# Substitutions in a minibinder against an Actinomycetes HAD family phosphatase

The binder covered a mostly helical surface of a HAD family phosphatase from Actinomycetes, where a patch of leucine, alanine and proline lay beside arginines and acidic side chains. All structures were computed, and every effect on binding was predicted from the modelled interface, not measured.

Target sequence: MSQAGSTAGTWVPTIDEGVEALILDFDGTLADTRRGHEESLRAALDPYGVDLDPSWYARHIGLSIHDLLAKLPGGQALPRDEIVQRSRAHLLAAVHTITPVPCVVELLRQARRAGLPCAVASGASRLLVNPGLHALGLRDAFVAVVTREDVTHGKPNPELFLTAARHLGVSPGRCLAVDDAPDGIASARAAGTRVITVIDGHLATAHEEAMTARRRRLRGA

Starting binder sequence: MAGMSKEEFKKALLEEKEDEIEKAKREGGDIEYTVKEFRLFLKVLAKYLPREKYEDVFKELLEE

Structure prediction before any mutation:
């Protein structure tokens, strides 16, 4: 029988004994929502005859939808606020199509087996996050779900992660935070949590983080 | 929707509306415009969801 696992090259860390809680971002971390966000924007643009090039979208995925539309070729002529609301509605209606990120779900499973309380800390609205958690069958795994509505300041401000740690009753330094976006990583570090990153659907080792940072410097130079 | 009862879903929509209005107040934004934008979101969302199941929710949320 083959010893090759389905996750060859993907590593899920053993949760260190000093970790007493797990705090997860949602979009791009617990849930793969990229396709949903892209298809929802494409659907919102379709009535205006504007094509959303997949490569262009991928290069701009870090922007808010408002900023992305402002940069879209021909975007100045579009009713951007209307497109945003249409995209938002489509995304919520299609929330059942999101998929879990397997390595993050395995980490969550590991934390729960160890008896650790778990929370979500997301810059997204609870209007998306709660139905998304239900669609993934994961809502009951979390003691707290902290979203945009629960804080004054979004990522990279530490408030979301600090709020989650407070709800869990665990000091930030004993929480393990997981996020995939630079602003979320900065937020978690500013809160004083331990941090693991998600890169292309995989939990990042120290080596993989170094290689990613090196690639970014070479491109940006 | 997505494992939420109709009552839970309606509550979530009302909470989002309230939060968007409160954010607009904090940031000095146009409250009337914010309400108009949220109504558009609801109208579009209602078109994407099973009408038989959710028509009463959206009728209530969009009526006075």
């Amino acid at each position: 029988m083959s010893q090759a696992g389905s996750t060859a090259g993907t590593w899920v860390p053993t949760i260190d004994e000093g970790v007493e809680a797990l705090i997860l971002d949602f979009d791009g971390t617990l849930a793969d929502t990229r396709r949903g966000h892209e298809e929802s924007l494409r659907a919102a643009l379709d009535p205006y005859g504007v094509d959303l090039d997949p490569s262009w979208y991928a290069r701009h995925i870090g922007l808010s939808i408002h900023d992305l539309l402002a940069k879209l070729p021909g975007g100045q002529a579009l009713p951007r606020d209307e497109i945003v609301q249409r995209s938002r509605a489509h995304l919520l209606a299609a929330v059942h199509t999101i998929t879990p990120v397997p390595c993050v779900v395995e980490l969550l499973r590991q934390a729960r087996r160890a008896g650790l309380p778990c929370a979500v800390a997301s810059g997204a609205s609870r209007l998306l996050v709660n139905p998304g958690l239900h669609a993934l069958g994961l809502r009951d795994a979390f003691v707290a779900v902290v979203t945009r509505e629960d804080v004054t300041h979004g990522k990279p401000n530490p408030e979301l992660f600090l709020t989650a740690a407070r709800h869990l009753g665990v000091s930030p330094g004993r929480c393990l935070a997981v996020d995939d976006a630079p602003d979320g990583i900065a937020s978690a570090r500013a809160a004083g949590t331990r941090v693991i990153t998600v890169i292309d659907g995989h939990l990042a080792t120290a080596h993989e983080e170094a290689m990613t940072a090196r690639r970014r410097r070479l491109r940006g130079a | 929707m997505a494992g939420m009862s109709k009552e839970e879903f309606k509550k979530a929509l009302l909470e989002e509306k309230e939060d968007e209005i409160e954010k607009a107040k904090r940031e000095g934004g146009d409250i009337e415009y914010t309400v108009k934008e949220f109504r558009l979101f609801l109208k579009v969302l209602a078109k994407y969801l099973p009408r038989e199941k959710y028509e009463d929710v959206f009728k209530e949320l969009l009526e006075e």

The 64-residue binder met this surface mainly with its N-terminal loop and two helices. Below, residues numbered up to 64 belong to the binder, and all higher numbers to the target. Each mutant was made from, and compared with, the best design so far, called the reference.

## Alanine in place of Leu13, glutamine in place of Tyr33

With alanine at 13 and glutamine at 33, the mutant ranked far lower than the starting design. Leu13, in the first helix, had rested against target Leu127, and Tyr33, in the second, had hydrogen-bonded to target Asp81. The mutant could not be placed reliably on the target, and this pairing could not show which substitution was responsible.

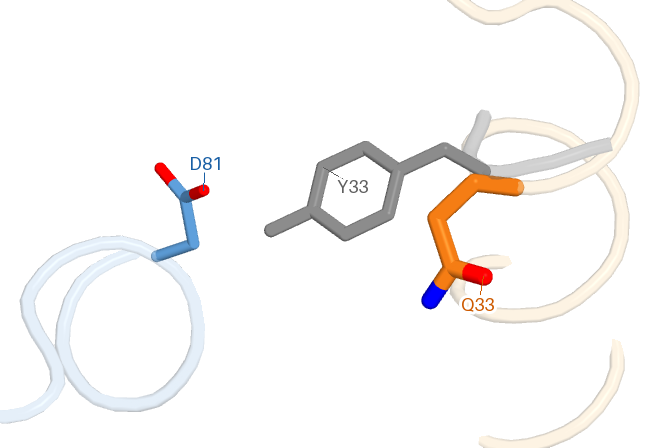
Glutamine (orange) in place of Tyr33 (gray), overlaid on the reference pose, with target Asp81 (blue). Throughout, dashed lines are the polar contacts of just the one model drawn; some don't hold up in repeat predictions, and the text doesn't count them.

## Leucine in place of Met1, aspartate in place of Gly3

Leucine at 1 and aspartate at 3, both in the N-terminal loop, brought a large predicted loss. Met1 had lain against target Leu92 while Gly3 grazed His134, and the mutant had no dependable pose. Added charge or lost glycine flexibility may have disturbed the loop, though the two substitutions were not separated here.

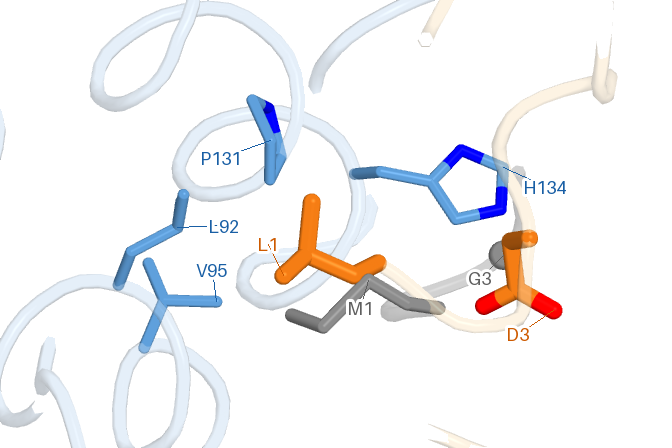
Leucine in place of Met1 and aspartate in place of Gly3, with target Leu92, Val95, Pro131 and His134.

## Leucine in place of Glu16

Leucine at 16 underperformed in silico. From the first helix, Glu16 had formed salt bridges with target Arg88 and Arg148 and a hydrogen bond with Ser125. Leucine kept only the contact with Leu127, and binder Ala2, Phe9 and Tyr33 also lost packing. A purely nonpolar side chain probably suited these polar neighbours poorly.

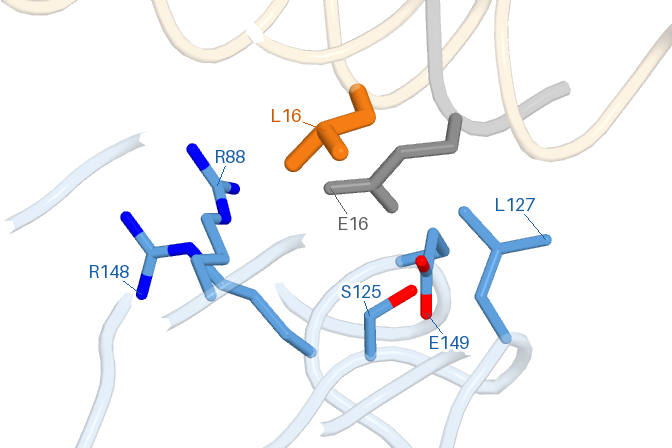
Leucine in place of Glu16, with target Arg88, Ser125, Leu127, Arg148 and Glu149.

## Tryptophan in place of Asp19

Tryptophan at 19 gave a predicted gain, and this mutant became the reference. Asp19, in the first helix, had formed a salt bridge with target Arg126 but sat close to the like-charged Glu149. Tryptophan gave up the bridge and lay against Arg148 and Glu149. Relief of repulsion and a broad ring for packing plausibly outweighed the lost ion pair.

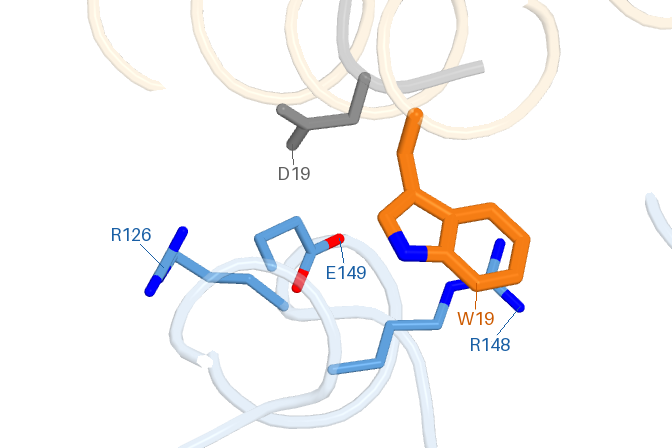
Tryptophan in place of Asp19, with target Arg126, Arg148 and Glu149.

## Leucine in place of Met1

On its own, leucine at 1 was predicted to be harmless, and the reference stayed as it was. Leucine covered target Leu92 as methionine had, although binder Glu16 lost its hydrogen bond to Ser125. This suggested that the earlier loss in the loop had depended on aspartate at 3.

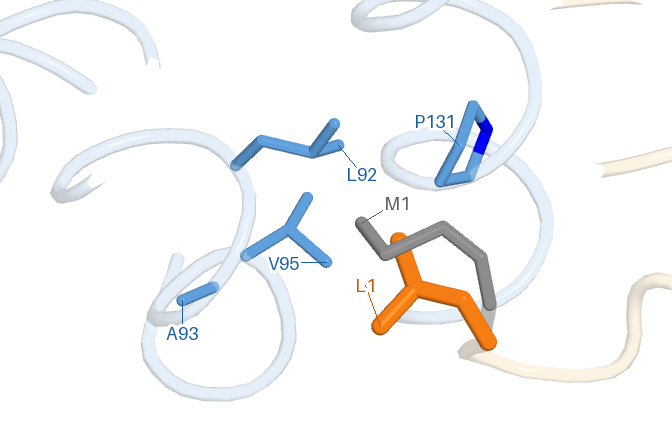
Leucine in place of Met1, with target Leu92, Ala93, Val95 and Pro131.

## Phenylalanine in place of Trp19, tyrosine in place of Glu20

Phenylalanine at 19 with tyrosine at 20 underperformed by a wide margin in silico. The smaller ring at 19 still met target Arg148 and Glu149. Tyr20 exchanged the glutamate's salt bridge to Arg88 for packing against that residue and a hydrogen bond to Arg148. These contacts did not explain so large a drop, and neither substitution could be singled out.

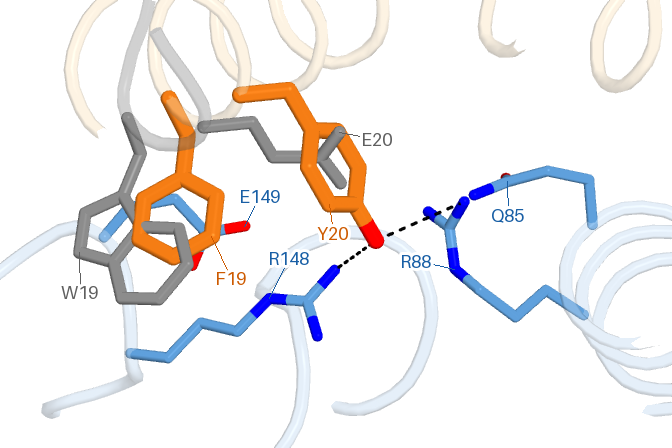
Phenylalanine in place of Trp19 and tyrosine in place of Glu20, with target Gln85, Arg88, Arg148 and Glu149.

## Glutamine in place of Glu16

The mutant with glutamine at 16 ranked about level with the reference and was not kept. The salt bridges to target Arg88 and Arg148 disappeared, but the Ser125 hydrogen bond and Leu127 contact survived, and binder Trp19 gained a hydrogen bond to the Arg148 backbone. Set beside the leucine result, this implied that polarity mattered more than charge here.

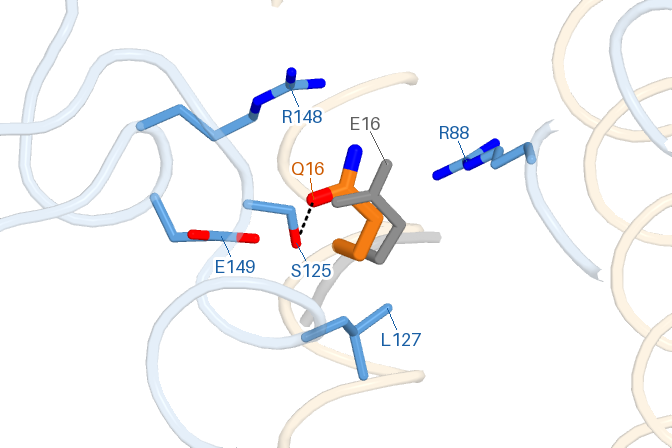
Glutamine in place of Glu16, with target Arg88, Ser125, Leu127, Arg148 and Glu149.

## Glutamate in place of Leu13

Glutamate at 13 was predicted to be very harmful. Leucine had made a nonpolar contact with target Leu127, whereas the mutant yielded no trustworthy arrangement of the complex. A charge in this setting may have been costly to the interface or to the binder's own fold.

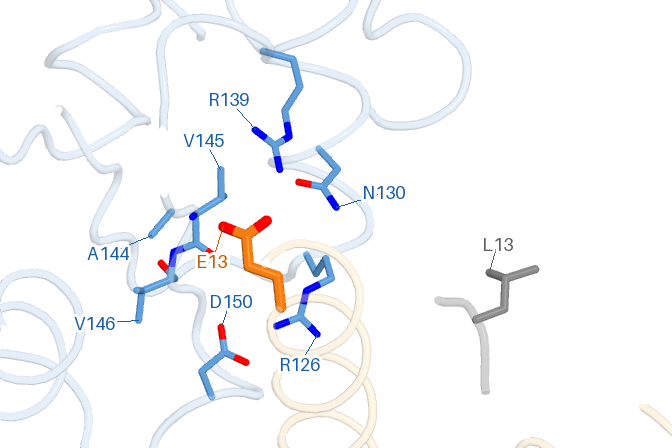
Glutamate in place of Leu13, overlaid on the reference pose, with target residues including Arg126, Asn130, Arg139 and Asp150.

## Leucine in place of Met1, phenylalanine in place of Leu40

Together, leucine at 1 and phenylalanine at 40 outperformed the reference in silico, and both were carried forward. Phe40, in the second helix, kept the contacts with target Glu82 and Gln85 and also reached Arg86. Leu1 touched Pro131 as well as Leu92, and binder Met4 picked up Asn130. Since leucine at 1 alone had been neutral, the gain probably depended on the ring, which could lie along the carbon stretches of those long polar side chains.

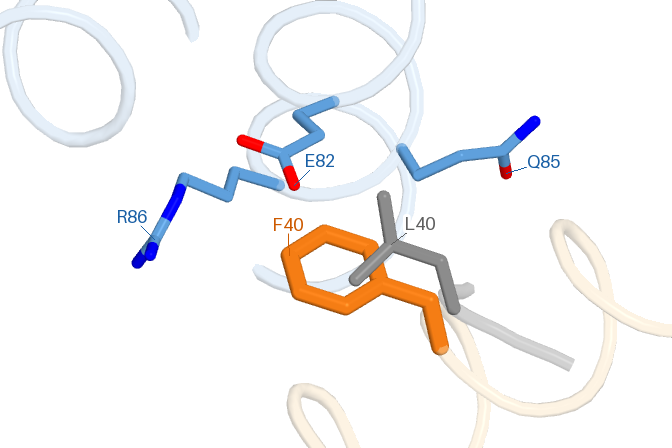
Phenylalanine in place of Leu40, with target Glu82, Gln85 and Arg86.

## Tyrosine in place of Leu1

Tyrosine at 1 ranked lower than the new reference. It retained the contacts with target Leu92 and Pro131 and added a hydrogen bond to the Leu92 backbone. Elsewhere, binder Phe41 gained contact with Leu92, while Ala12 lost Leu127. These exchanges offered no clear cause, though the ring may have fitted less easily than leucine or methionine.

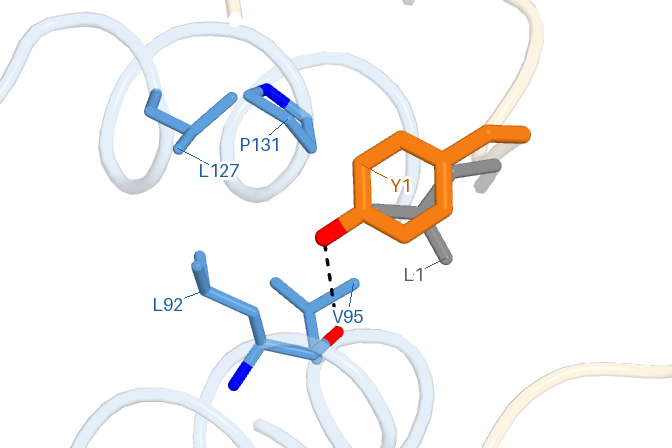
Tyrosine in place of Leu1, with target Leu92, Val95, Leu127 and Pro131.

## Threonine in place of Ser5

Threonine at 5 made no appreciable predicted difference and was not retained. Neither residue at this loop position touched the target consistently. Binder Met4 lost contact with Asn130 and Ala12 with Leu127, apparently at little cost.

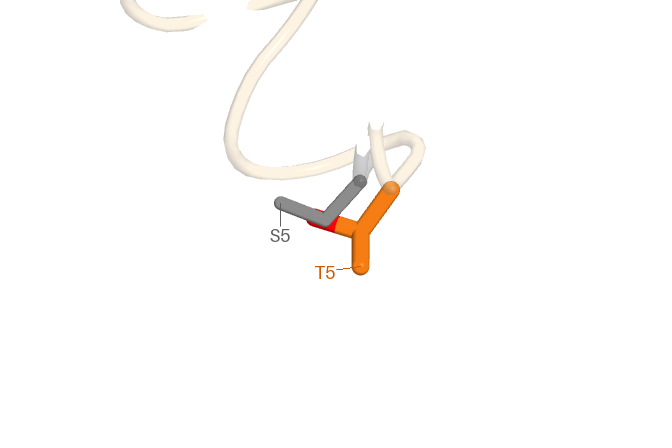
Threonine in place of Ser5, with no target residue near enough to be drawn.

## Leucine in place of Glu20

Leucine at 20 was predicted to be harmless, but glutamate stayed in the reference. The salt bridge from the first helix to target Arg88 gave way to a glancing contact with Arg148. That bridge therefore seemed dispensable, and its removal alone was unlikely to explain the earlier Phe19 and Tyr20 result.

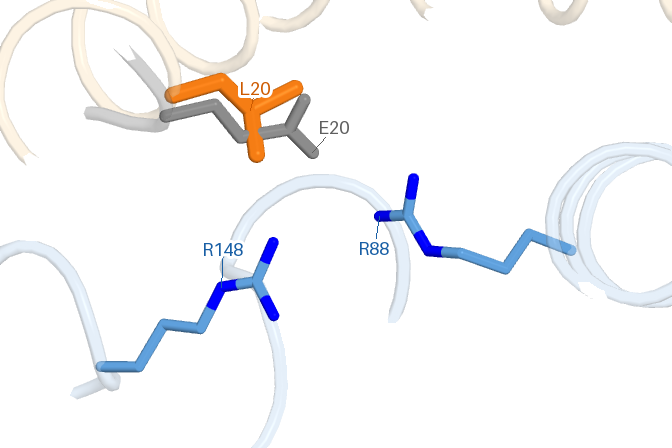
Leucine in place of Glu20, with target Arg88 and Arg148.

## Methionine in place of Ala12

Methionine at 12 was predicted to be helpful and entered the reference. From the first helix, alanine had reached only target Leu127, whereas methionine spanned Leu92, Leu127 and Pro131. Binder Leu1 and Ala2 gave up Pro131, and Met4 gave up Asn130. The long, flexible side chain probably filled the nonpolar patch well enough to outweigh those losses.

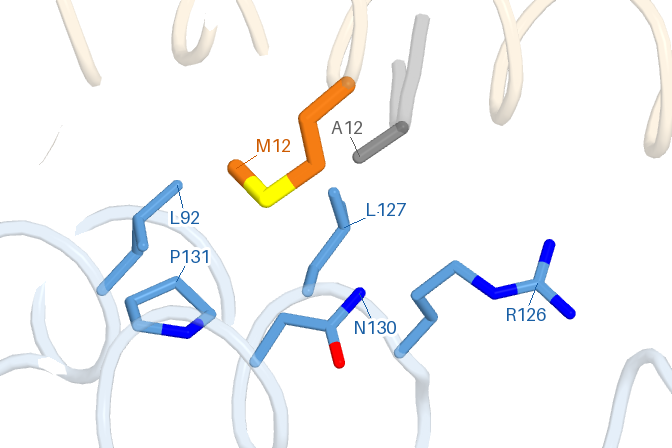
Methionine in place of Ala12, with target Leu92, Arg126, Leu127, Asn130 and Pro131.

## Alanine in place of Tyr33, asparagine in place of Phe38

Alanine at 33 with asparagine at 38 left the ranking essentially unchanged, and neither was kept. Tyr33 had hydrogen-bonded to target Asp81, and Phe38, also in the second helix, had brushed Arg88. Their replacements made no lasting target contact. The apparent dispensability of Tyr33 pointed to alanine at 13 as the likelier cause of the first mutant's loss.

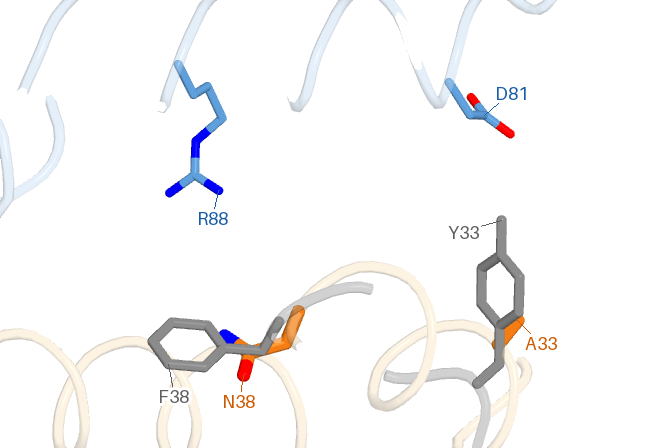
Alanine in place of Tyr33 and asparagine in place of Phe38, with target Asp81 and Arg88.

## Proline in place of Ala2

Proline at 2 produced neither a predicted gain nor a loss, so alanine remained. Proline kept the contact with target Ala135 and added His96. Binder Leu1 regained Pro131, and the Gly3 backbone hydrogen-bonded to His134. These extra loop contacts seemed to bring little net benefit.

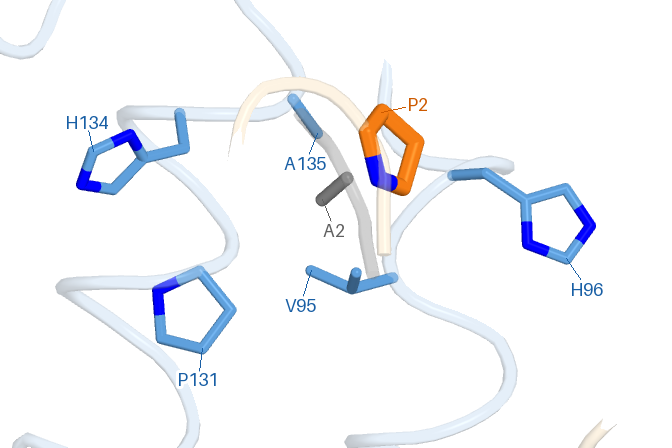
Proline in place of Ala2, with target Val95, His96, Pro131, His134 and Ala135.

## Glutamate in place of Phe41

Glutamate at 41 caused a large predicted loss. From the second helix, Phe41 had nestled among target Gln85, Arg88, Ala89 and Leu127. The mutant adopted a different pose, in which glutamate touched Leu127 and formed a salt bridge with Arg126. The ring had probably anchored the original arrangement in a way that a smaller, charged group could not.

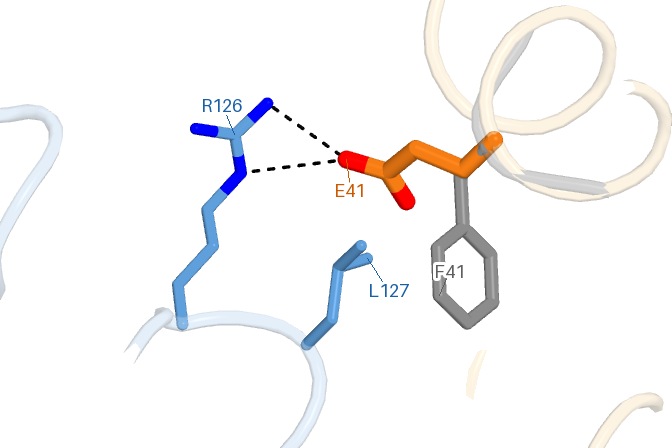
Glutamate in place of Phe41, with the reference overlaid on the mutant's pose beside target Arg126 and Leu127.

## Tyrosine in place of Leu13

With tyrosine at 13, the mutant ranked far lower. Leu13 had only skimmed target Leu92 and Leu127 in this reference, yet the mutant could not be positioned with confidence. Such light contacts did not explain the result. Taken with the alanine and glutamate mutants, it suggested that leucine's size and nonpolar character supported the binder's own packing.

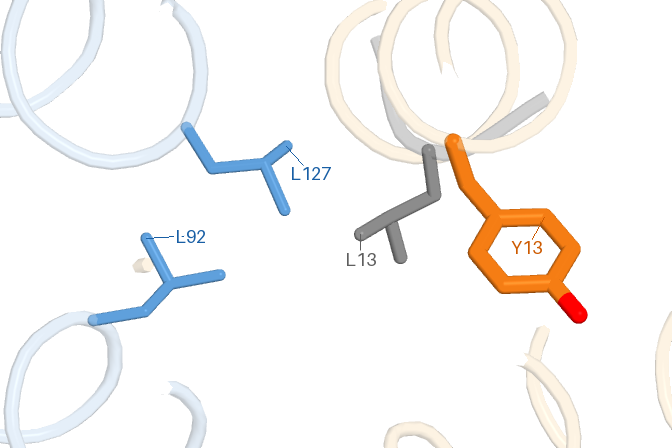
Tyrosine in place of Leu13, overlaid on the reference pose, with target Leu92 and Leu127.

## Histidine in place of Glu16

Histidine at 16 roughly matched the reference in silico and was not adopted. It lost the salt bridges to target Arg88 and Arg148 but still lay against Leu127 and Glu149. A hydrogen bond to Glu149 replaced the close approach of two negative charges, which may have compensated.

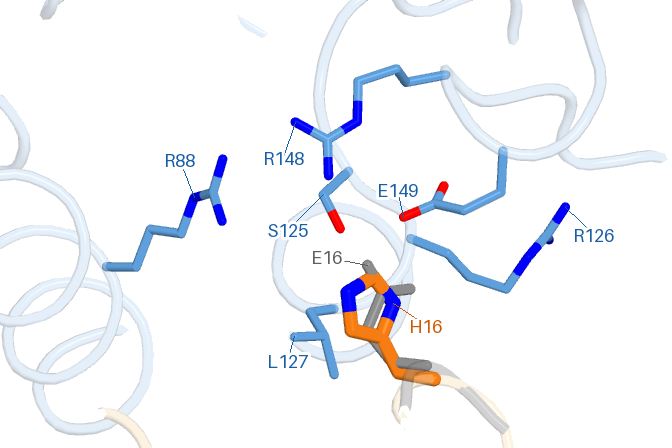
Histidine in place of Glu16, with target Arg88, Ser125, Arg126, Leu127, Arg148 and Glu149.

## The final design and what the predictions favored

The best design carried leucine in place of Met1, methionine in place of Ala12, tryptophan in place of Asp19 and phenylalanine in place of Leu40. It ranked far higher than the start, and its interface was predicted with confidence.

Final binder sequence: LAGMSKEEFKKMLLEEKEWEIEKAKREGGDIEYTVKEFRFFLKVLAKYLPREKYEDVFKELLEE

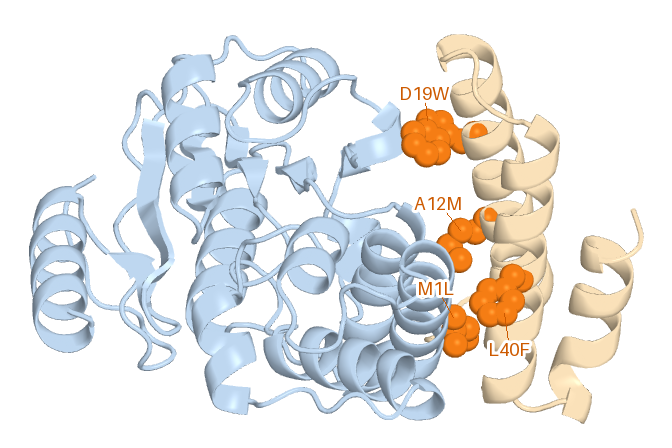
The final complex, with the target pale blue, the binder pale orange and the side chains that differed from the start as orange spheres.

The predictions favored nonpolar coverage of target Leu92, Leu127 and Pro131, with methionine at binder position 12 and leucine or methionine at 1. Along the target helix bearing Gln85 and Ala89, they favored phenylalanine at 41 and probably at 40. Binder Met4, Phe9, Val44, Leu45, Tyr48 and Leu49 added packing but were never varied. Beside target Arg148 and Glu149, tryptophan was preferred to aspartate at 19, while position 16 accepted the polar side chains of glutamate, glutamine and histidine. The polar contacts of Glu20 and Tyr33 appeared optional.

The predictions disfavored every mutant that replaced Leu13, as well as glutamate at 41, leucine at 16 and tyrosine at 1. They also argued against pairing phenylalanine at 19 with tyrosine at 20, and probably against aspartate at 3.